Substitutions in an antibody Fv against a Bet v1-like protein

The starting design was an antibody Fv modelled against the strands and adjoining loops of a Bet v1-like protein from Kickxellaceae. Every structure and binding outcome here is a prediction, with no measurement behind it.

Target: MSTTHNTESRVIKAPASKVWEVLRAQDFRFWSLVKCVEFSSTPSDVGGIRTTMFVDGTVQKHRLVELSEVARSLTYEIVESEPAAPSLSAQHTLRVFHVSTDDTAFVQWSSDYSSDSSLETVMDAKFKKLDALAELAKATEN

Starting design: VH: QVQLQESGPGLVKPSETLSLTCTVSGFDLNIYFGHWVRQAPGKGLEWLGVIAPGGATYYNTPFTSRLTISVDTSKNQFSLKLSSVTAADTAVYYCARDNGQSIDHWGQGTLVTVSS VL: EIVLTQSPDFQSVTPKEKVTITCRASQSLLENLHWYQQKPDQSPKLLIKHAKEIASGIPSRFSGSGSGTDFTLTINSLEAEDAATYYCQQDFGFKGTFGQGTKLEIK

Heavy- and light-chain residues carry H: and L:, and target residues have no prefix. Numbering is sequential along each chain.

At the start, H:D98 and L:D91 formed salt bridges with K35. H:F33 lay against K35, M53 and V55, H:Y58 against M53, and H:P53 against D56 and G57. L:F94 covered C36, E38, T51, M53 and V59, with a backbone hydrogen bond to E38, while L:N32 hydrogen-bonded to R29.

In round 1, H:A56→K + H:G100→K + L:F92→Y greatly weakened predicted binding. H:A56 had made no stable contact, H:G100 had grazed K35 and V55, and L:F92 had grazed C36 and V37. The variant could not be placed reliably, leaving the cause unclear. The start remained the working design.

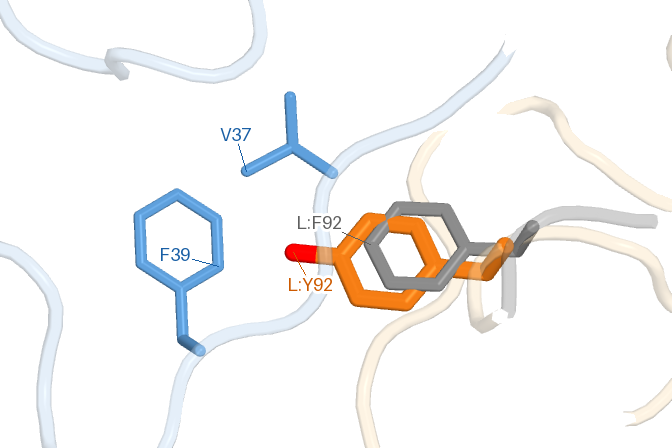
L:F92→Y beside V37 and F39, with the old side chain gray, the new one orange and target residues blue. Here and below, any dashes link polar atoms that lie close in one sampled model; the text goes by what most predictions agree on, which may be fewer bonds.

Round 2 examined H:G54→N + L:G93→S. Predicted binding was diminished. H:G54 had lacked a steady partner, and L:G93 had lightly touched C36 and E38. Replacing glycine restricts a loop's backbone, but no dependable pose emerged to show whether that mattered. The pair was dropped.

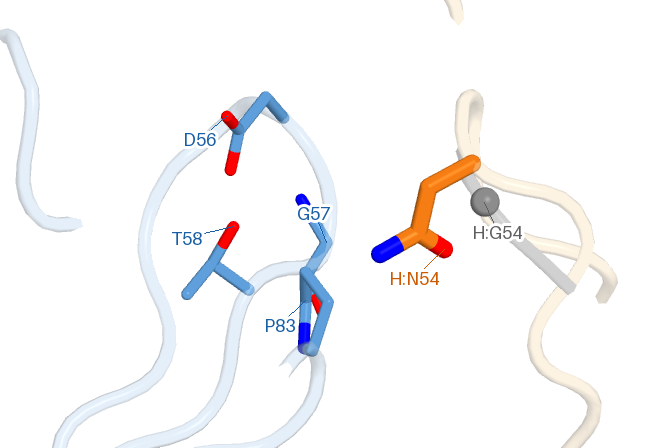
H:G54→N beside D56, G57, T58 and P83.

In round 3, H:G54→N + H:G100→K + L:G96→E was predicted to enhance affinity over the working design. H:N54 now rested against D56 and G57 and hydrogen-bonded to both backbones, chemistry that suits a small neutral amide, although H:P53 lost G57. H:K100 lay against V55, and L:E96 brought a complementary charge just within reach of K35. Both heavy-chain substitutions had appeared in losing combinations, so their company evidently mattered. All three entered the working design.

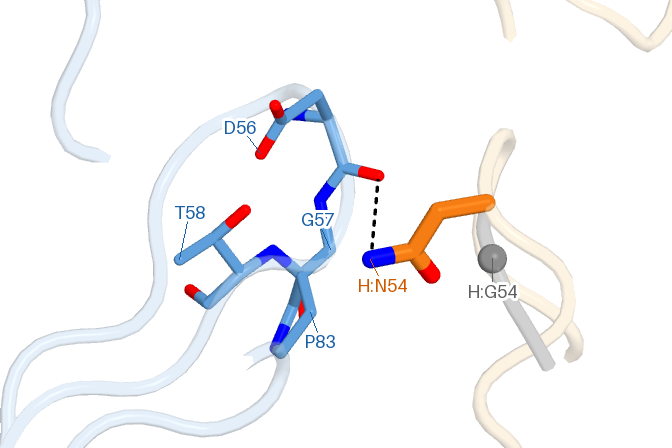
H:G54→N with D56, G57, T58 and P83 of the target.

In round 4, H:F33→W + H:A52→K + L:L30→R sharply weakened computed binding. H:F33 had fitted against K35, M53 and V55, while H:A52 had brushed D56 and G57, and L:L30 had brushed D27 and R29. The larger side chains may have crowded the interface, though their placement was uncertain. None was kept.

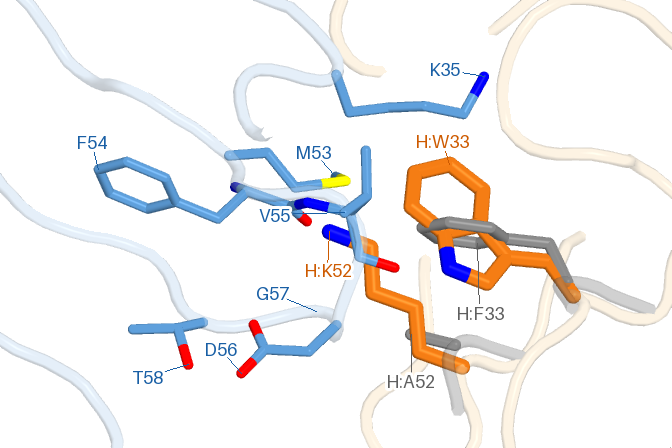
H:F33→W + H:A52→K laid onto the earlier design's pose, near K35, M53, V55 and D56.

Round 5 tested H:Y58→K + L:G93→D. Modelled binding was greatly diminished, and the pair was discarded. No reliable pose remained. Lysine removed the ring that had met M53, and aspartate may have been repelled by E38 or strained the loop.

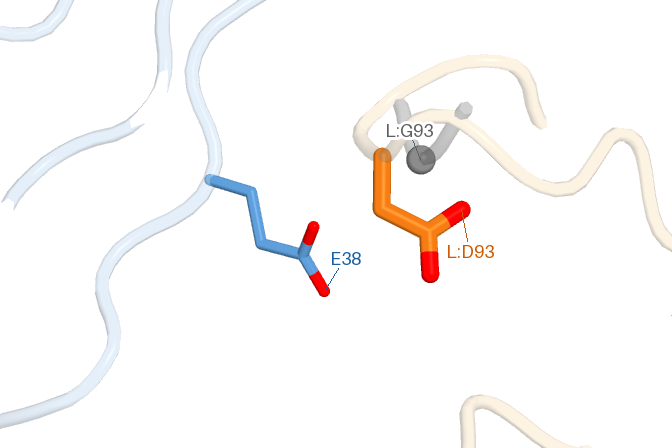
L:G93→D beside E38.

In round 6, H:F33→I + H:Y58→P + L:G93→S was predicted to reduce affinity severely. Two rings touching M53 were lost together, along with the glycine near C36 and E38. Poorer hydrophobic packing was a plausible cause, but the variant had no convincing placement. The working design stood.

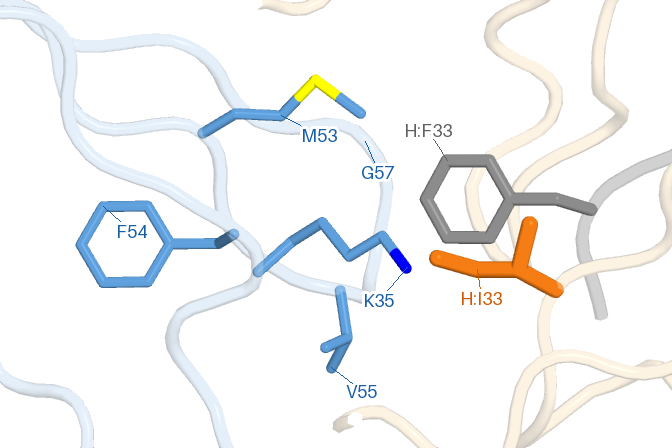
H:F33→I near K35, M53 and V55.

In round 7, H:N54→D + H:K100→R + L:N32→D greatly weakened predicted binding and was rejected. The old residues had met D56 and G57, V55, and, faintly, R29, respectively; the new contacts were unresolved. Aspartate at H:54 lacks the amide's hydrogen-bond donor and may have been repelled by D56.

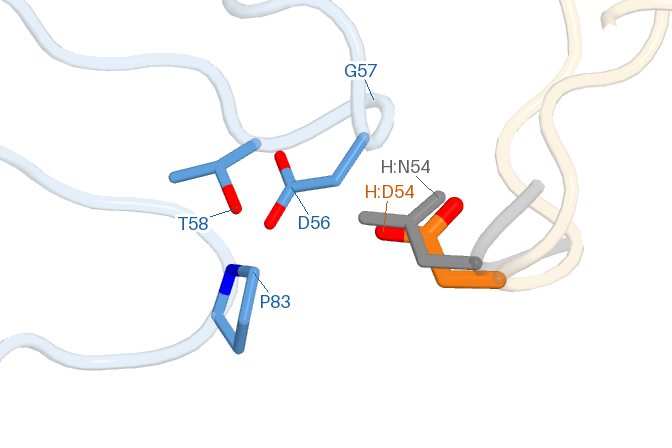
H:N54→D laid onto the earlier design's pose, near D56, G57 and T58.

Round 8 examined H:F33→S + L:G93→Y + L:E96→Y. Computed binding fell steeply, with no trustworthy pose. Serine probably could not cover K35, M53 and V55 as phenylalanine had, while the tyrosines added bulk near E38 and removed an acid near K35. Nothing was carried forward.

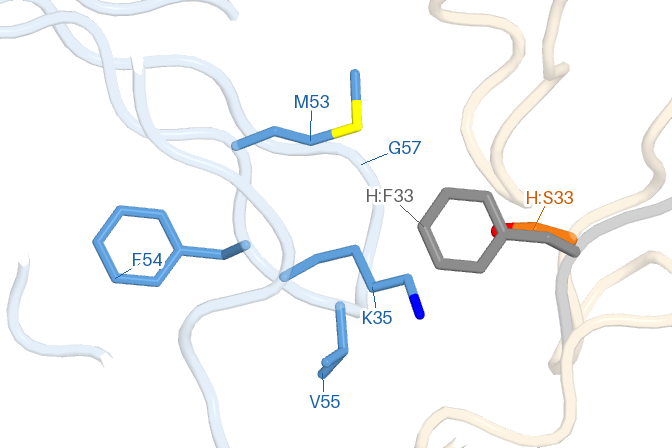
H:F33→S near K35, M53 and V55.

In round 9, H:N54→W + L:L30→I was predicted to reduce affinity far below that of the working design, and was dropped. Its position on the target was uncertain. Since L:L30 had only skimmed D27 and R29, exchanging the hydrogen-bonding asparagine for a bulky indole seemed the likelier cause.

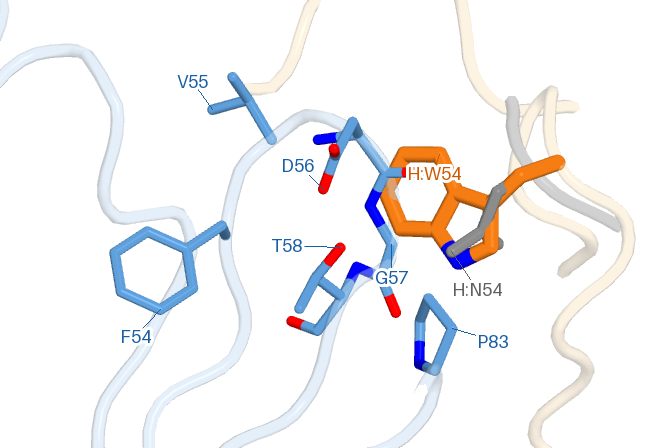
H:N54→W laid onto the earlier design's pose, near V55, D56, G57 and P83.

In round 10, H:N54→E + L:F92→S strongly weakened modelled binding. Glutamate would put a longer, acidic side chain beside D56, and serine removed a ring that had brushed C36 and V37. Without a credible pose, repulsion remained an inference. Neither was retained.

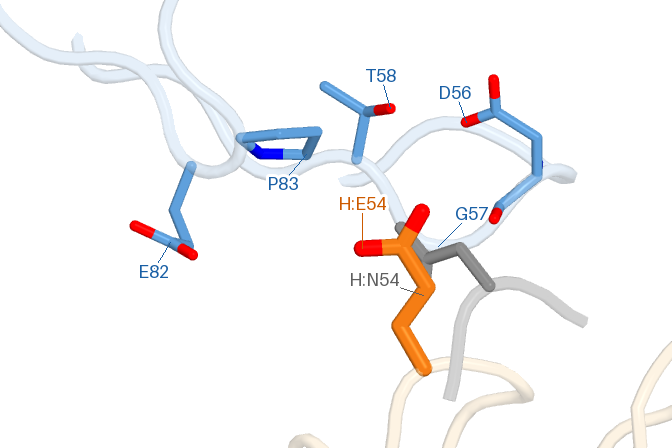
H:N54→E near D56, G57, E82 and P83.

Round 11 tested L:L30→K + L:N32→D + L:F94→Y. Predicted binding was diminished. Glancing contacts became salt bridges, L:K30 with D27 and L:D32 with R29, and the heavy chain gained contacts with G57 and T58. However, L:K30 sat near the like-charged R29, and L:Y94 kept T51, M53 and V59 but lost C36 and E38, including the backbone hydrogen bond. These costs apparently outweighed the gains, and the working design was unchanged.

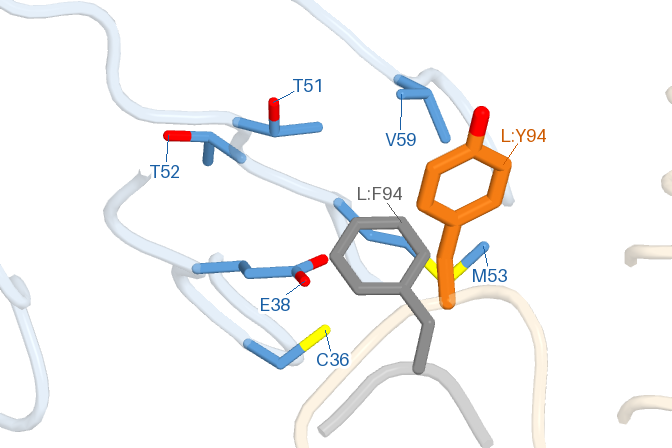
L:F94→Y among C36, E38, T51, M53 and V59.

In round 12, H:Q101→D + L:N32→Y was predicted to enhance affinity. Where L:N32 had by then only grazed R29, tyrosine lay against D27 and R29 and hydrogen-bonded to D27, as a broad ring with a polar tip can. H:101 made no stable contact before or after, but neighbouring H:K100 gained contact with S32 and a hydrogen bond to the R29 backbone, despite approaching that residue's positive charge. The aspartate may therefore have helped indirectly. Both joined the working design.

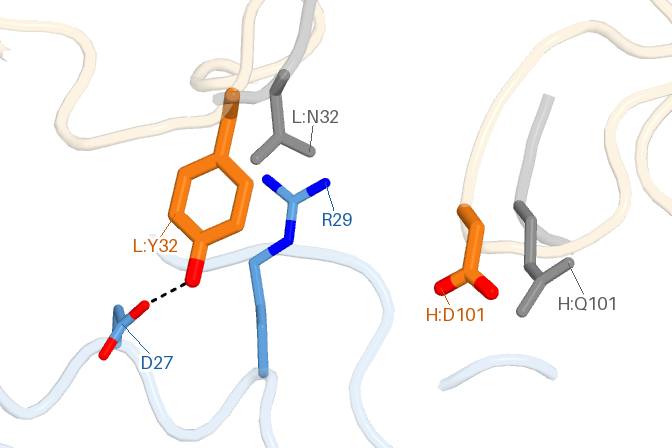
L:N32→Y + H:Q101→D with D27 and R29.

In round 13, H:A56→K + H:Y58→P + L:F92→Y left predicted binding about as it was. H:K56 lay against G57 and V59 and formed a salt bridge with E82, where alanine had merely brushed G57, but H:N54 lost its hydrogen bond to G57. Proline kept the M53 contact, and L:92 stayed marginal. The set was not adopted, though it suggested that M53 did not require a ring at H:58.

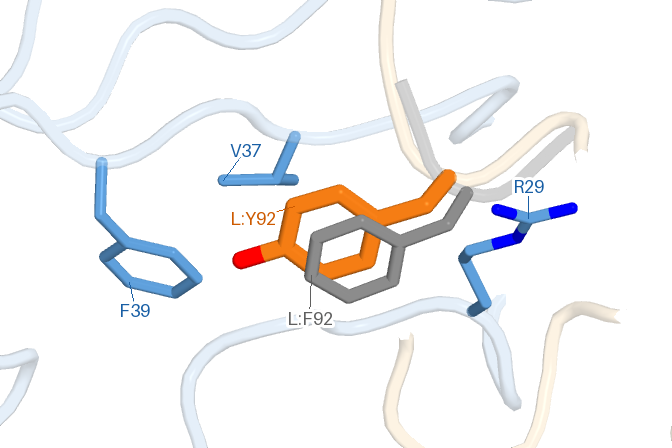
L:F92→Y near R29, V37 and F39.

Round 14 examined H:N54→T + L:G93→Y + L:F94→K. Expected binding was greatly diminished, and no reliable placement was found. Threonine may have disturbed the bonds to D56 and G57, tyrosine added bulk near C36 and E38, and lysine probably suited the hydrophobic M53 and V59 poorly. The set was discarded.

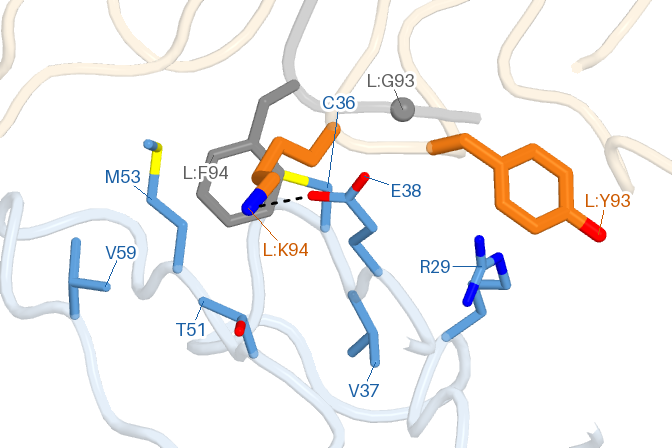
L:F94→K + L:G93→Y near C36, E38, M53 and V59.

The best design was that of round 12, carrying H:G54→N + H:G100→K + H:Q101→D + L:N32→Y + L:G96→E. It was predicted to bind far better than the start, with moderate confidence in its interface.

Final design: VH: QVQLQESGPGLVKPSETLSLTCTVSGFDLNIYFGHWVRQAPGKGLEWLGVIAPNGATYYNTPFTSRLTISVDTSKNQFSLKLSSVTAADTAVYYCARDNKDSIDHWGQGTLVTVSS VL: EIVLTQSPDFQSVTPKEKVTITCRASQSLLEYLHWYQQKPDQSPKLLIKHAKEIASGIPSRFSGSGSGTDFTLTINSLEAEDAATYYCQQDFGFKETFGQGTKLEIK

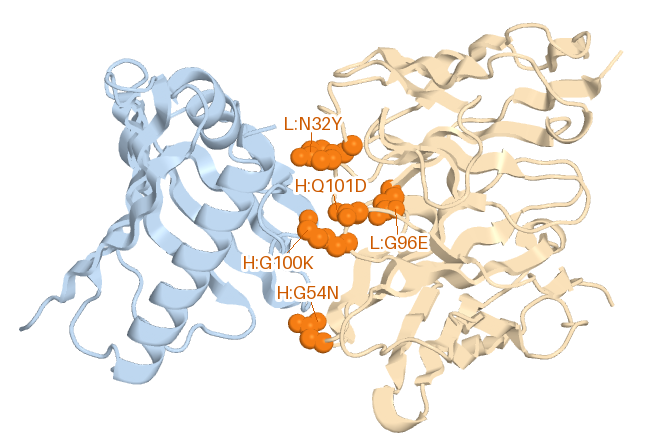
The final complex, with the target pale blue, the binder pale orange and side chains that differ from the start as orange spheres.

Against this target, the predictions favored phenylalanines at H:33 and L:94 over the strand surface around M53, a small neutral amide at H:54 for the D56 and G57 backbone, and tyrosine at L:32 against D27 and R29. They favored acids facing the basic residues: in the final model H:D98 and L:E96 paired with K35, and L:D91 with R29. Lysine at H:100 reached the R29 and V34 backbones while lying against S32 and V55. They disfavored combinations that replaced H:F33, H:N54, L:F94 or the glycine at L:93, although no substitution was tested alone. Extra salt bridges brought no predicted gain where existing packing or backbone hydrogen bonds were lost.